# Fitting a nanobody to an anti-sigma factor antagonist

An arginine projects from one of the target's helices, a long, charged side chain with leucine, methionine and valine for neighbours. The target is an anti-sigma factor antagonist from Bacillales, and the binder is a 119-residue nanobody. All the structures and binding effects described here are computed predictions, not measurements.

Target sequence: MADIEIIDNGILIATLRGELDNHEANRIRTHISSSIFSGQVRSVIWNLEGLGFMDSAGIGLILGRMRDLVPVDGETLILNPSSTMEKIFNFSGLGSNIRRCTVDQAIGEIGGVLHEK

Starting nanobody: ELQLVESGGGLVQAGGSLTVSCAASGDIRNIILMGWSRQAPGKERELVAEISRSGFTIYADTVKGRFTISRDNAKNTLYLQMNSLKPEDTAMYYCAALFYNGGKLREHWGQGTQVTVSG

Predicted starting complex, target first:
């Protein structure tokens, strides 16, 4: 289950709940990528607080969107992963992207860093 | 400075096999993702395969079951084993790395290696 919201300053919030299957991962991959390439989105927040499980397809979803953001110098934040998922993200080199905070706090972090660029 | 050097391209008959390699050197410690993309003349560059630091792999649908990406961490070398090659696999194959530099995420590309499939 995934909900996507785009807000001011080109921030996309992807809220993932339950378990993410390959069909849903492909759907949100296409949606997020097109929003980045159209210029609508410059940064992505992954809210994982409600996510019970993420397999290799889910990790690829996040990494691929990070690559999509490189041309626009965009940021990626990963919020509130489970302890198991945090270990996987750290091993994948994404530890610096992890935050333990609310969505509103994450929006503030991005807005304070990127709005003048 | 990160450097990516591809090798192993060449001419191969349809149905044949080829392995291309990408040697990474220089500032490699912050690479989080490596992969292969290809570009045929007059076409956009397309993703072929990727591998993360943890070993997670992604393949384009057009190459699943035929291509295998792998990585030798001791040699800092990325491989793409290509089997059952078709003429439509003809392209320049580029190695790419996604990495952090100064807190910013960057992508670096090699110069490419040509793969030509005849027949």
């Amino acid at each position: 289950m995934a909900d996507i919201e785009i807000i001011d300053n080109g921030i996309l919030i992807a809220t993932l709940r339950g378990e993410l299957d390959n069909h849903e991962a492909n759907r949100i991959r296409t949606h997020i990528s097109s929003s980045i390439f159209s210029g609508q989105v410059r940064s992505v927040i992954w809210n994982l607080e409600g996510l019970g499980f993420m397999d290799s397809a889910g990790i690829g979803l996040i990494l691929g969107r990070m690559r999509d953001l490189v041309p626009v110098d965009g940021e990626t934040l990963i919020l509130n992963p489970s302890s198991t998922m945090e270990k996987i993200f750290n091993f994948s080199g994404l530890g610096s992207n992890i935050r333990r905070c609310t969505v509103d706090q994450a929006i503030g972090e991005i807005g304070g860093v990127l709005h003048e660029k | 400075e990160l450097q990516l050097v591809e090798s192993g391209g060449g001419l191969v008959q349809a149905g044949g096999s080829l392995t291309v390699s990408c040697a990474a050197s220089g500032d490699i410690r912050n690479i989080i993702l490596m992969g292969w993309s290809r570009q045929a003349p007059g076409k956009e560059r397309e993703l072929v395969a990727e591998i993360s630091r943890s070993g997670f792999t992604i393949y384009a649908d057009t190459v699943k079951g035929r291509f295998t990406i792998s990585r030798d961490n001791a040699k800092n070398t990325l491989y793409l084993q290509m089997n059952s090659l078709k003429p439509e696999d003809t392209a320049m194959y580029y190695c790419a790395a996604l990495f952090y530099n100064g807190g910013k995420l960057r992508e670096h590309w090699g110069q490419g290696t040509q793969v030509t499939v005849s027949g």

Numbering runs sequentially along each chain, without an antibody scheme. That arginine, Arg67, starts in a salt bridge with binder Glu50. The nanobody's CDR1 loop rests against target Leu63 and Gly93, CDR2 reaches Ile59, Phe91 and Ser92, and CDR3 meets Val70, Asp73 and Asn97.

A script picks the replacements, and each variant is compared with the parent sequence, meaning the best design so far.

## 1. Tyr100 to Lys and Gly103 to Thr

Is binding preserved when Tyr100 becomes Lys and Gly103 becomes Thr? Preserved and greatly improved, the prediction says, so both carry forward.

In CDR3, Tyr100 hydrogen-bonds to target Asn97, while lysine also reaches Ser96 and the Gly93 backbone. Gly103 has no lasting partner, but threonine hydrogen-bonds to target Glu75 and lies against Leu77, its backbone bonding to Asn97 and the Thr76 backbone. This probably fastens the loop to a target strand, though neither replacement can be credited alone.

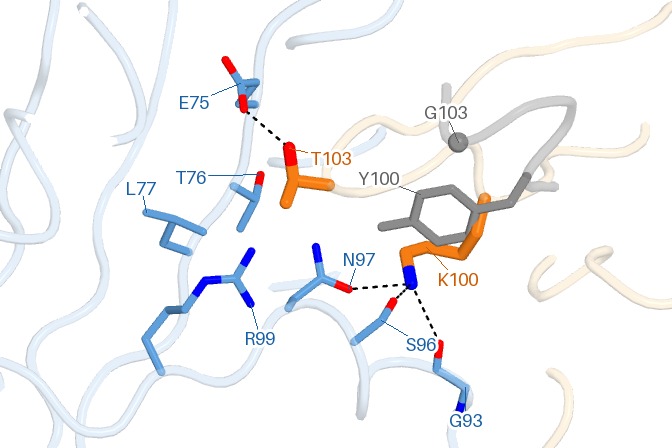
Tyr100 to Lys and Gly103 to Thr (old side chains gray, new orange), with target Glu75, Thr76, Ser96 and Asn97 in blue. Dashes in these pictures mark polar contacts in a single prediction; the discussion ignores those that don't recur across predictions.

## 2. Lys104 to Arg

Should we expect Lys104 to Arg to keep, gain or lose binding? It likely keeps it, and the parent sequence stands.

This CDR3 lysine already forms a salt bridge with target Asp73. Arginine retains it, adding a bridge to Glu75 and a hydrogen bond to the Asp73 backbone. The extra contacts bring no evident benefit, perhaps because pairing charges means pulling them away from water.

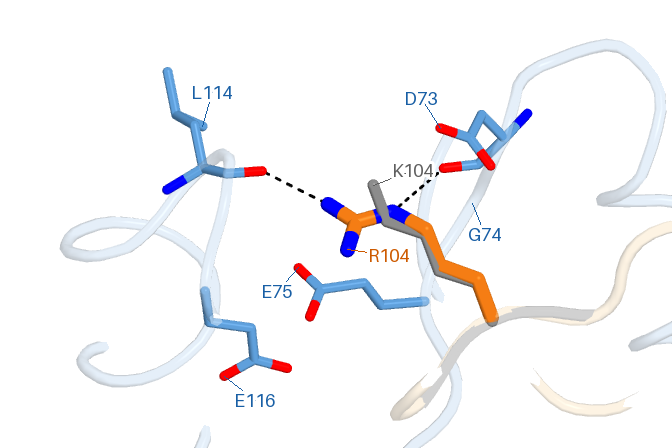
Lys104 to Arg beside target Asp73, Gly74 and Glu75.

## 3. Glu50 to Trp and Ile58 to Glu

Would you expect Glu50 to Trp with Ile58 to Glu to destabilise the complex? No, stability likely stays the same, and neither is kept.

Tryptophan trades the salt bridge with target Arg67 for packing against Gly60, Leu63 and Gly64. Also in CDR2, Ile58 only grazes target Arg67, whereas glutamate pairs with Arg29 and Arg65. Binder Glu107 takes over the Arg67 bridge, so gains and losses may cancel.

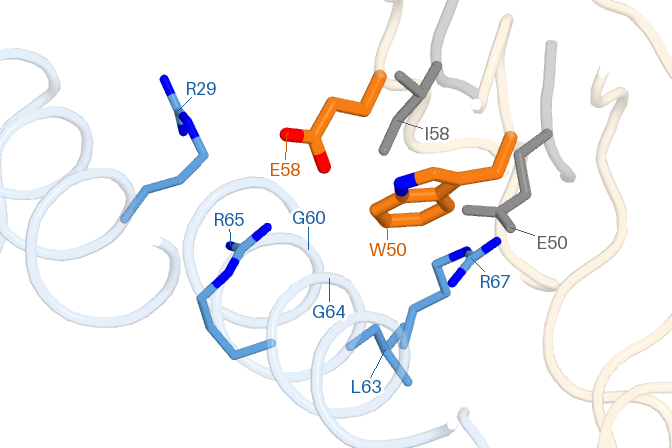
Glu50 to Trp and Ile58 to Glu, with target Arg29, Leu63, Arg65 and Arg67.

## 4. Lys104 to Glu

Would the Lys104 to Glu variant bind better or worse than the parent sequence? Far worse, by prediction, so lysine stays.

The salt bridge with target Asp73 disappears, and glutamate finds no stable partner. The nanobody shifts, and its Thr103 loses backbone bonds to target Thr76 and Asn97. Repulsion from the acidic Asp73 and Glu75 plausibly unsettles the loop.

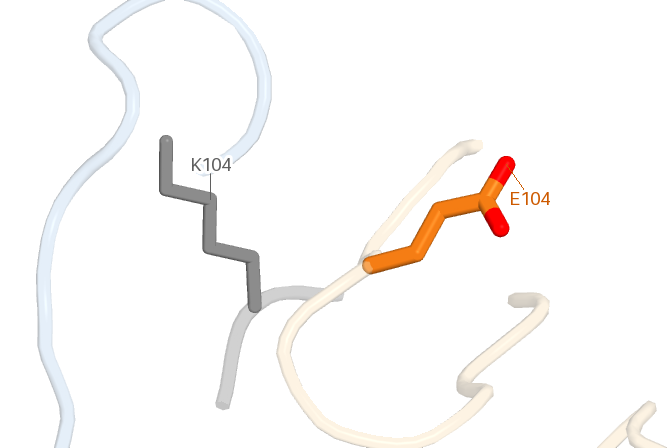
Lys104 to Glu, with the old binder overlaid on the new pose and no target residue near enough to draw.

## 5. Gly102 to Tyr and Thr103 to Ile

If the budget covers only improvements, does Gly102 to Tyr with Thr103 to Ile qualify? It doesn't; predicted binding is flat, and neither is adopted.

Where glycine only brushes the target, Tyr102 hydrogen-bonds to its Ser96 and Arg99. Ile103 keeps the backbone pairing with target Thr76 but gives up hydrogen bonds to Glu75 and Asn97, possibly an even trade.

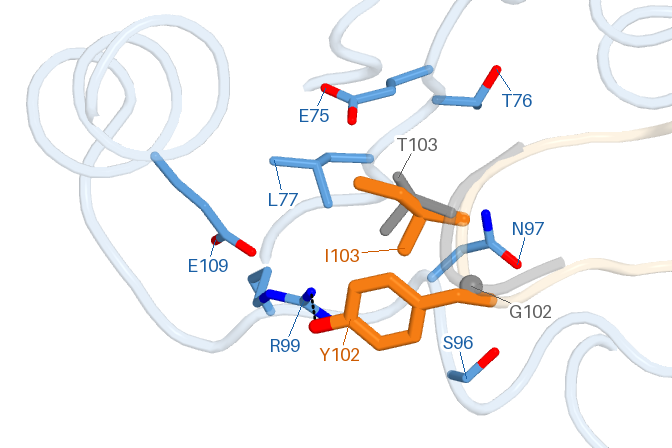
Gly102 to Tyr and Thr103 to Ile, with target Glu75, Thr76, Ser96 and Arg99.

## 6. Arg53 to Leu and Ser54 to Ile

Does binding survive Arg53 to Leu with Ser54 to Ile? It survives and improves in the model, and both join the parent sequence.

Arg53 in CDR2 merely skims target Phe91, Ser92 and Gly93, while leucine settles against Ser92. Isoleucine keeps serine's contact with Phe91 but offers the ring more hydrocarbon. Nonpolar side chains seem to suit this patch, although their separate contributions are unknown.

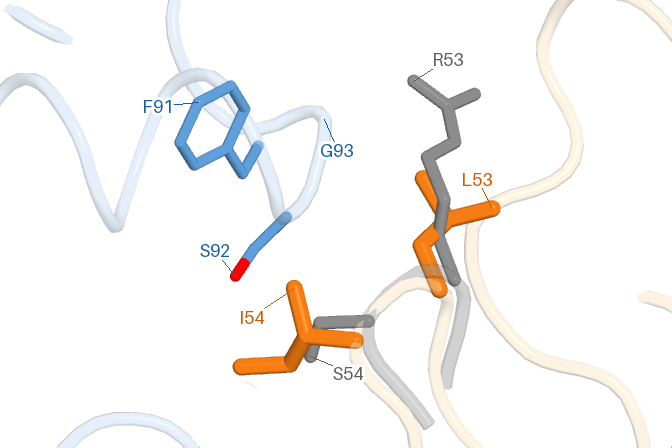
Arg53 to Leu and Ser54 to Ile beside target Phe91, Ser92 and Gly93.

## 7. Phe56 to Ile

Is Phe56 to Ile expected to keep, gain or lose binding? It is likely to gain, and isoleucine carries forward.

The CDR2 phenylalanine leans on target Ser56, while isoleucine touches both Ser56 and Ile59. A compact side chain may fit against this helix more easily than a broad, rigid ring.

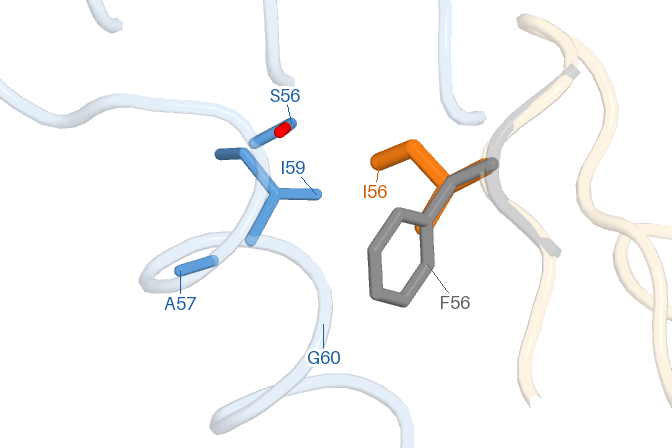
Binder Phe56 to Ile, with target Ser56, Ala57, Ile59 and Gly60.

## 8. Asn30 to Arg and Leu98 to Tyr

Would Asn30 to Arg with Leu98 to Tyr destabilise the complex? No, it is likely stabilised, and both are kept.

Leu98 in CDR3 lies against target Arg67, and tyrosine extends that contact to Val70. Position 30 in CDR1 has no consistent partner before or after. The ring's wider coverage is the more visible explanation, but this variant cannot separate the two.

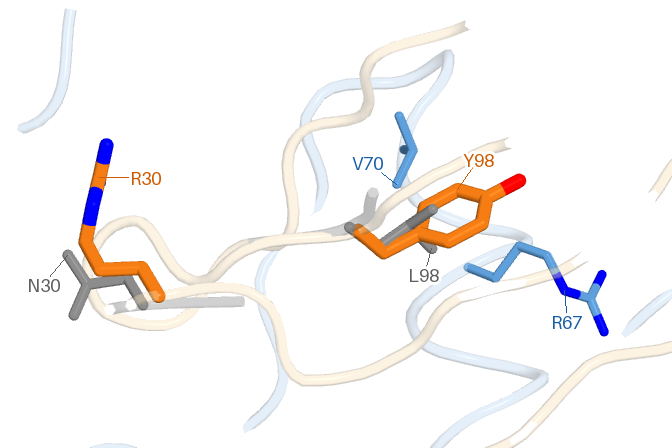
Leu98 to Tyr and Asn30 to Arg, with target Arg67 and Val70.

## 9. Thr103 to Lys and Glu107 to Phe

With room only for stronger binders, does Thr103 to Lys with Glu107 to Phe qualify? It doesn't; predicted binding falls sharply, and both are discarded.

Lys103 forms salt bridges with target Glu75 and Glu109 but lacks threonine's hydrogen bonds to Glu75 and Asn97. Phe107 touches target Val70, as glutamate does. Ile103 loses those same bonds in variant 5 without an overall penalty, so the contacts don't readily explain this drop.

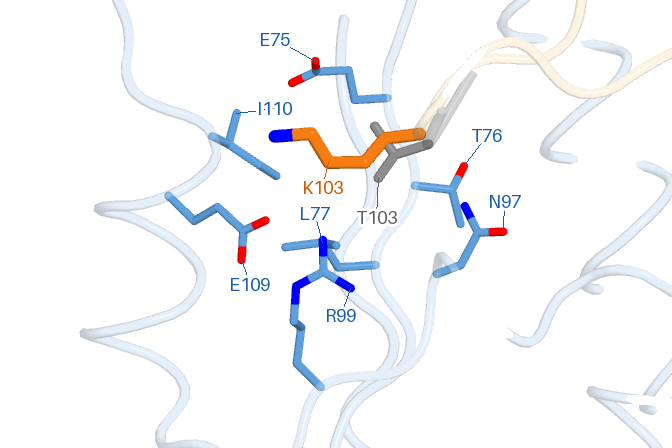
Thr103 to Lys among target Glu75, Thr76, Asn97 and Glu109.

## 10. Asn101 to Tyr and Glu107 to Phe

Is binding preserved with Asn101 to Tyr and Glu107 to Phe? No, it is predicted to weaken, so the parent sequence stays.

Neither residue at binder position 101 holds onto the target, and position 107 still meets Val70, so the contacts offer no explanation. Phe107 is shared with variant 9, making it a suspect, though it is not isolated in either.

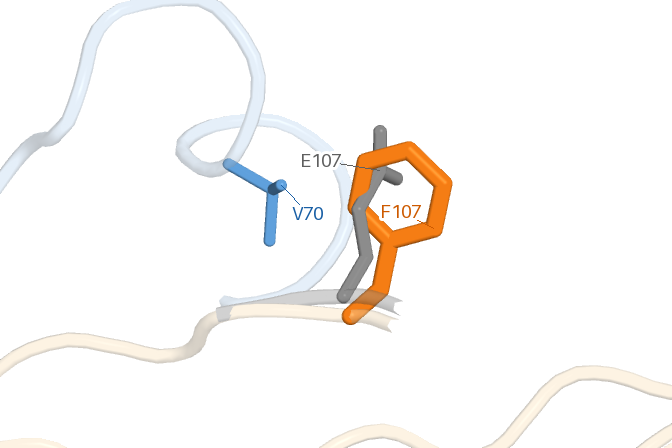
Glu107 to Phe next to target Val70.

## 11. Ile32 to Val and Lys104 to Asn

Will Ile32 to Val with Lys104 to Asn keep, gain or lose binding? It likely keeps it, and the parent sequence is unchanged.

Valine preserves CDR1's contact with target Gly93. Asn104 still touches target Asp73 but loses the salt bridge and the Glu75 contact. Read alongside variants 2 and 4, this suggests that avoiding negative charge here matters more than supplying positive charge.

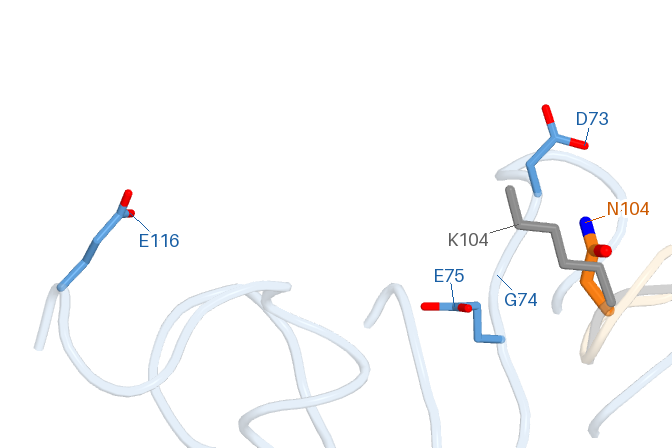
Lys104 to Asn near target Asp73 and Glu75.

## 12. Ile56 to Ser and Glu107 to Val

Should Ile56 to Ser with Glu107 to Val destabilise the complex? No, computed stability is about level, and neither carries forward.

Serine loses target Ile59 and scarcely reaches the target's own Ser56, but binder Ile54 picks up Ile59, perhaps compensating. Val107 maintains the contact with target Val70, so glutamate appears dispensable, at least in this pairing.

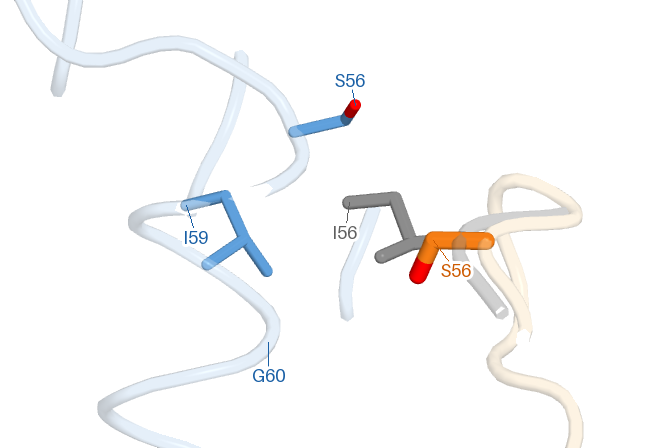
Binder Ile56 to Ser beside target Ser56, Ile59 and Gly60.

## 13. Leu33 to Ile and Leu53 to Met

Would Leu33 to Ile with Leu53 to Met bind better or worse than the parent sequence? Worse in the model, so both leucines stay.

Ile33 makes firmer contact with target Leu63, and Met53 meets Ser92 as leucine does. Binder Ile58 loses target Gly60, but other contacts appear elsewhere, leaving the cause unclear.

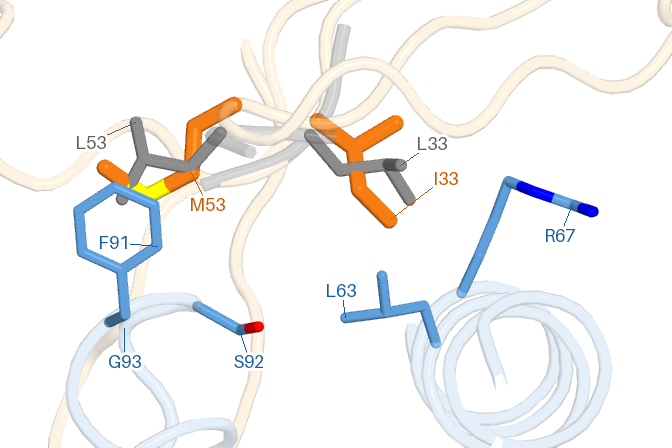
Leu33 to Ile and Leu53 to Met, with target Leu63, Phe91 and Ser92.

## 14. Ile54 to Val and Tyr98 to Ile

If only gains are worth paying for, does Ile54 to Val with Tyr98 to Ile qualify? It doesn't; predicted binding drops steeply, and neither is kept.

Val54 still touches target Phe91, while Ile98 retains Arg67 but loses Val70. Binder Ile32 and Thr103 also slip off target Gly93 and Leu77, respectively. Shrinking both side chains probably loosens the fit, consistent with variants 6 and 8.

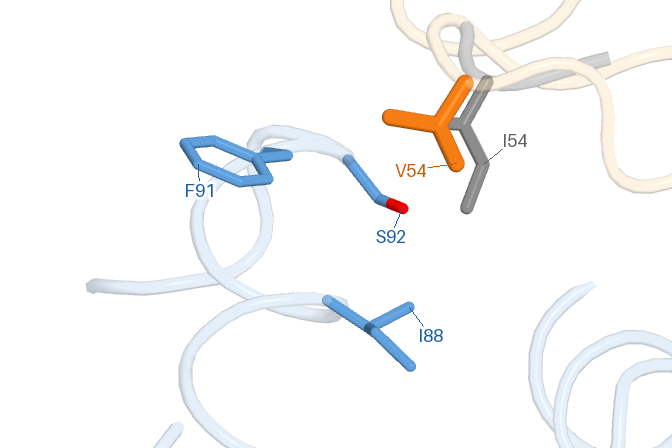
Ile54 to Val beside target Ile88, Phe91 and Ser92.

## 15. Leu53 to Ile and Leu105 to Ile

Is binding preserved when Leu53 and Leu105 both become Ile? Yes, essentially, according to the prediction, and the parent sequence stands.

Binder position 53 stays against target Ser92, and position 105 keeps Met66 while adding Val70. Both sites seem to tolerate different branching at the same size.

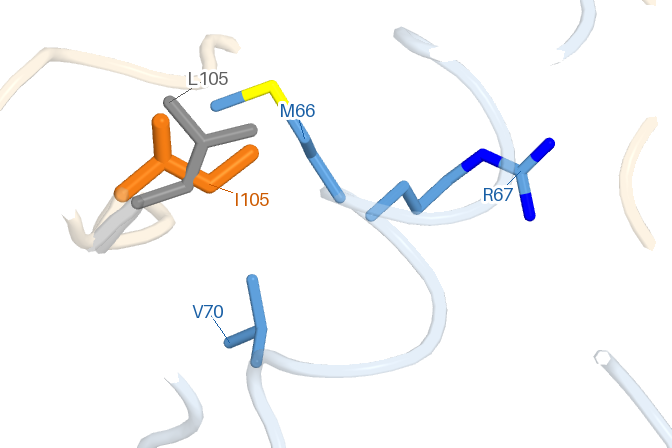
Leu105 to Ile, with target Met66, Arg67 and Val70.

## 16. Ser52 to Ile and Lys104 to Asp

Should Ser52 to Ile with Lys104 to Asp keep, gain or lose binding? It is likely to lose a great deal, and both are dropped.

Ile52 rests on target Leu63, which serine hardly reaches. Asp104, however, puts a negative charge beside target Asp73 in place of a salt bridge. The echo of variant 4 points to repulsion, though Ile52 may contribute.

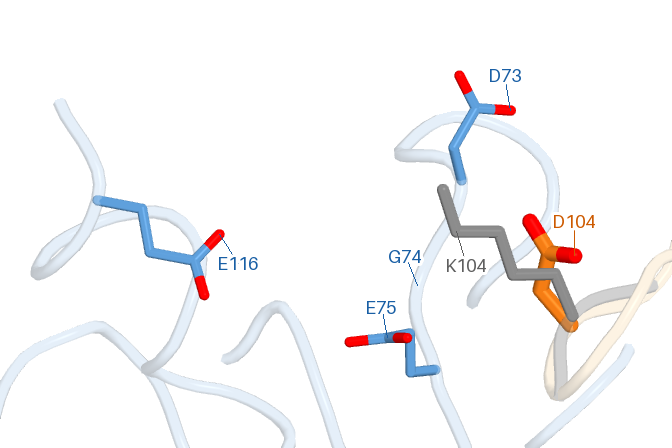
Lys104 to Asp near target Asp73 and Glu75.

## 17. Ile32 to Val

Would you expect Ile32 to Val alone to destabilise the complex? No, stability likely stays the same, and isoleucine remains.

Both side chains sit against target Gly93, so isoleucine's extra carbon appears to add little.

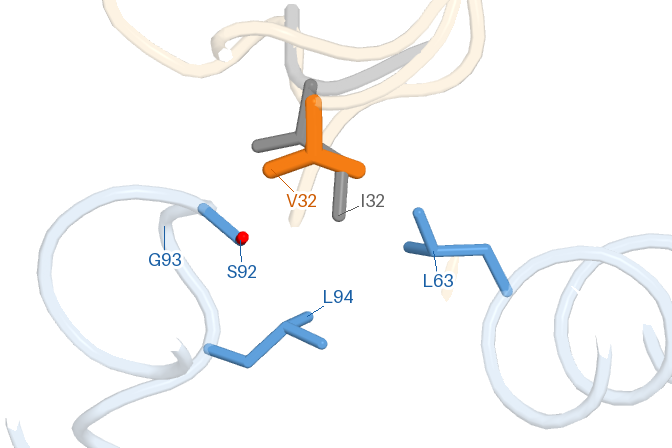
Ile32 to Val among target Leu63, Ser92, Gly93 and Leu94.

## What this target wants

The best design is variant 8, predicted to bind far better than the start, with a confidently modelled interface. It carries Asn30 to Arg, Arg53 to Leu, Ser54 to Ile, Phe56 to Ile, Leu98 to Tyr, Tyr100 to Lys and Gly103 to Thr.

Final nanobody: ELQLVESGGGLVQAGGSLTVSCAASGDIRRIILMGWSRQAPGKERELVAEISLIGITIYADTVKGRFTISRDNAKNTLYLQMNSLKPEDTAMYYCAAYFKNGTKLREHWGQGTQVTVSG

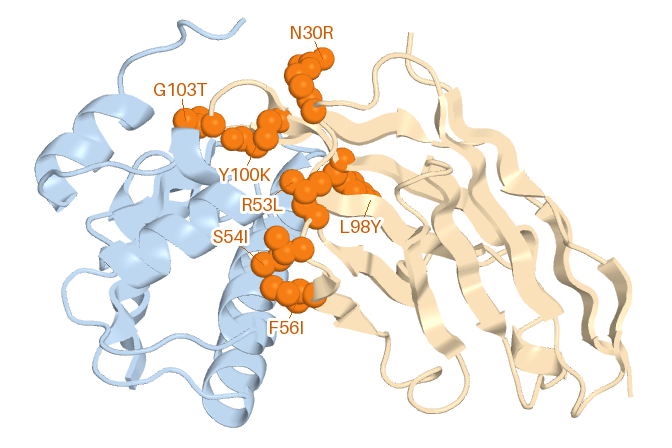
The final complex, with the target pale blue, the binder pale orange and side chains that differ from the start as orange spheres.

The predictions favor a CDR3 anchored by hydrogen bonds: Lys100 reaching target Gly93, Ser96 and Asn97, together with Thr103 lying along the strand from Glu75 to Leu77. Binder Lys104 and Arg106 pair with target Asp73, and position 104 also appears to accept arginine or neutral asparagine.

Elsewhere, they favor well-fitted packing. In CDR2, aliphatic side chains at 53, 54 and 56 cover target Ser92, Phe91 and Ile59. Binder Tyr98 spans target Arg67 and Val70, while binder Glu50 supplies the arginine's opposite charge.

The clearest thing to avoid is an acidic residue at binder position 104. Paired replacements also argue, less directly, against phenylalanine at 107, shrinking 54 and 98 together, and combining Ile33 with Met53. Extra salt bridges alone are a poor guide, since several variants add them with no gain in predicted binding.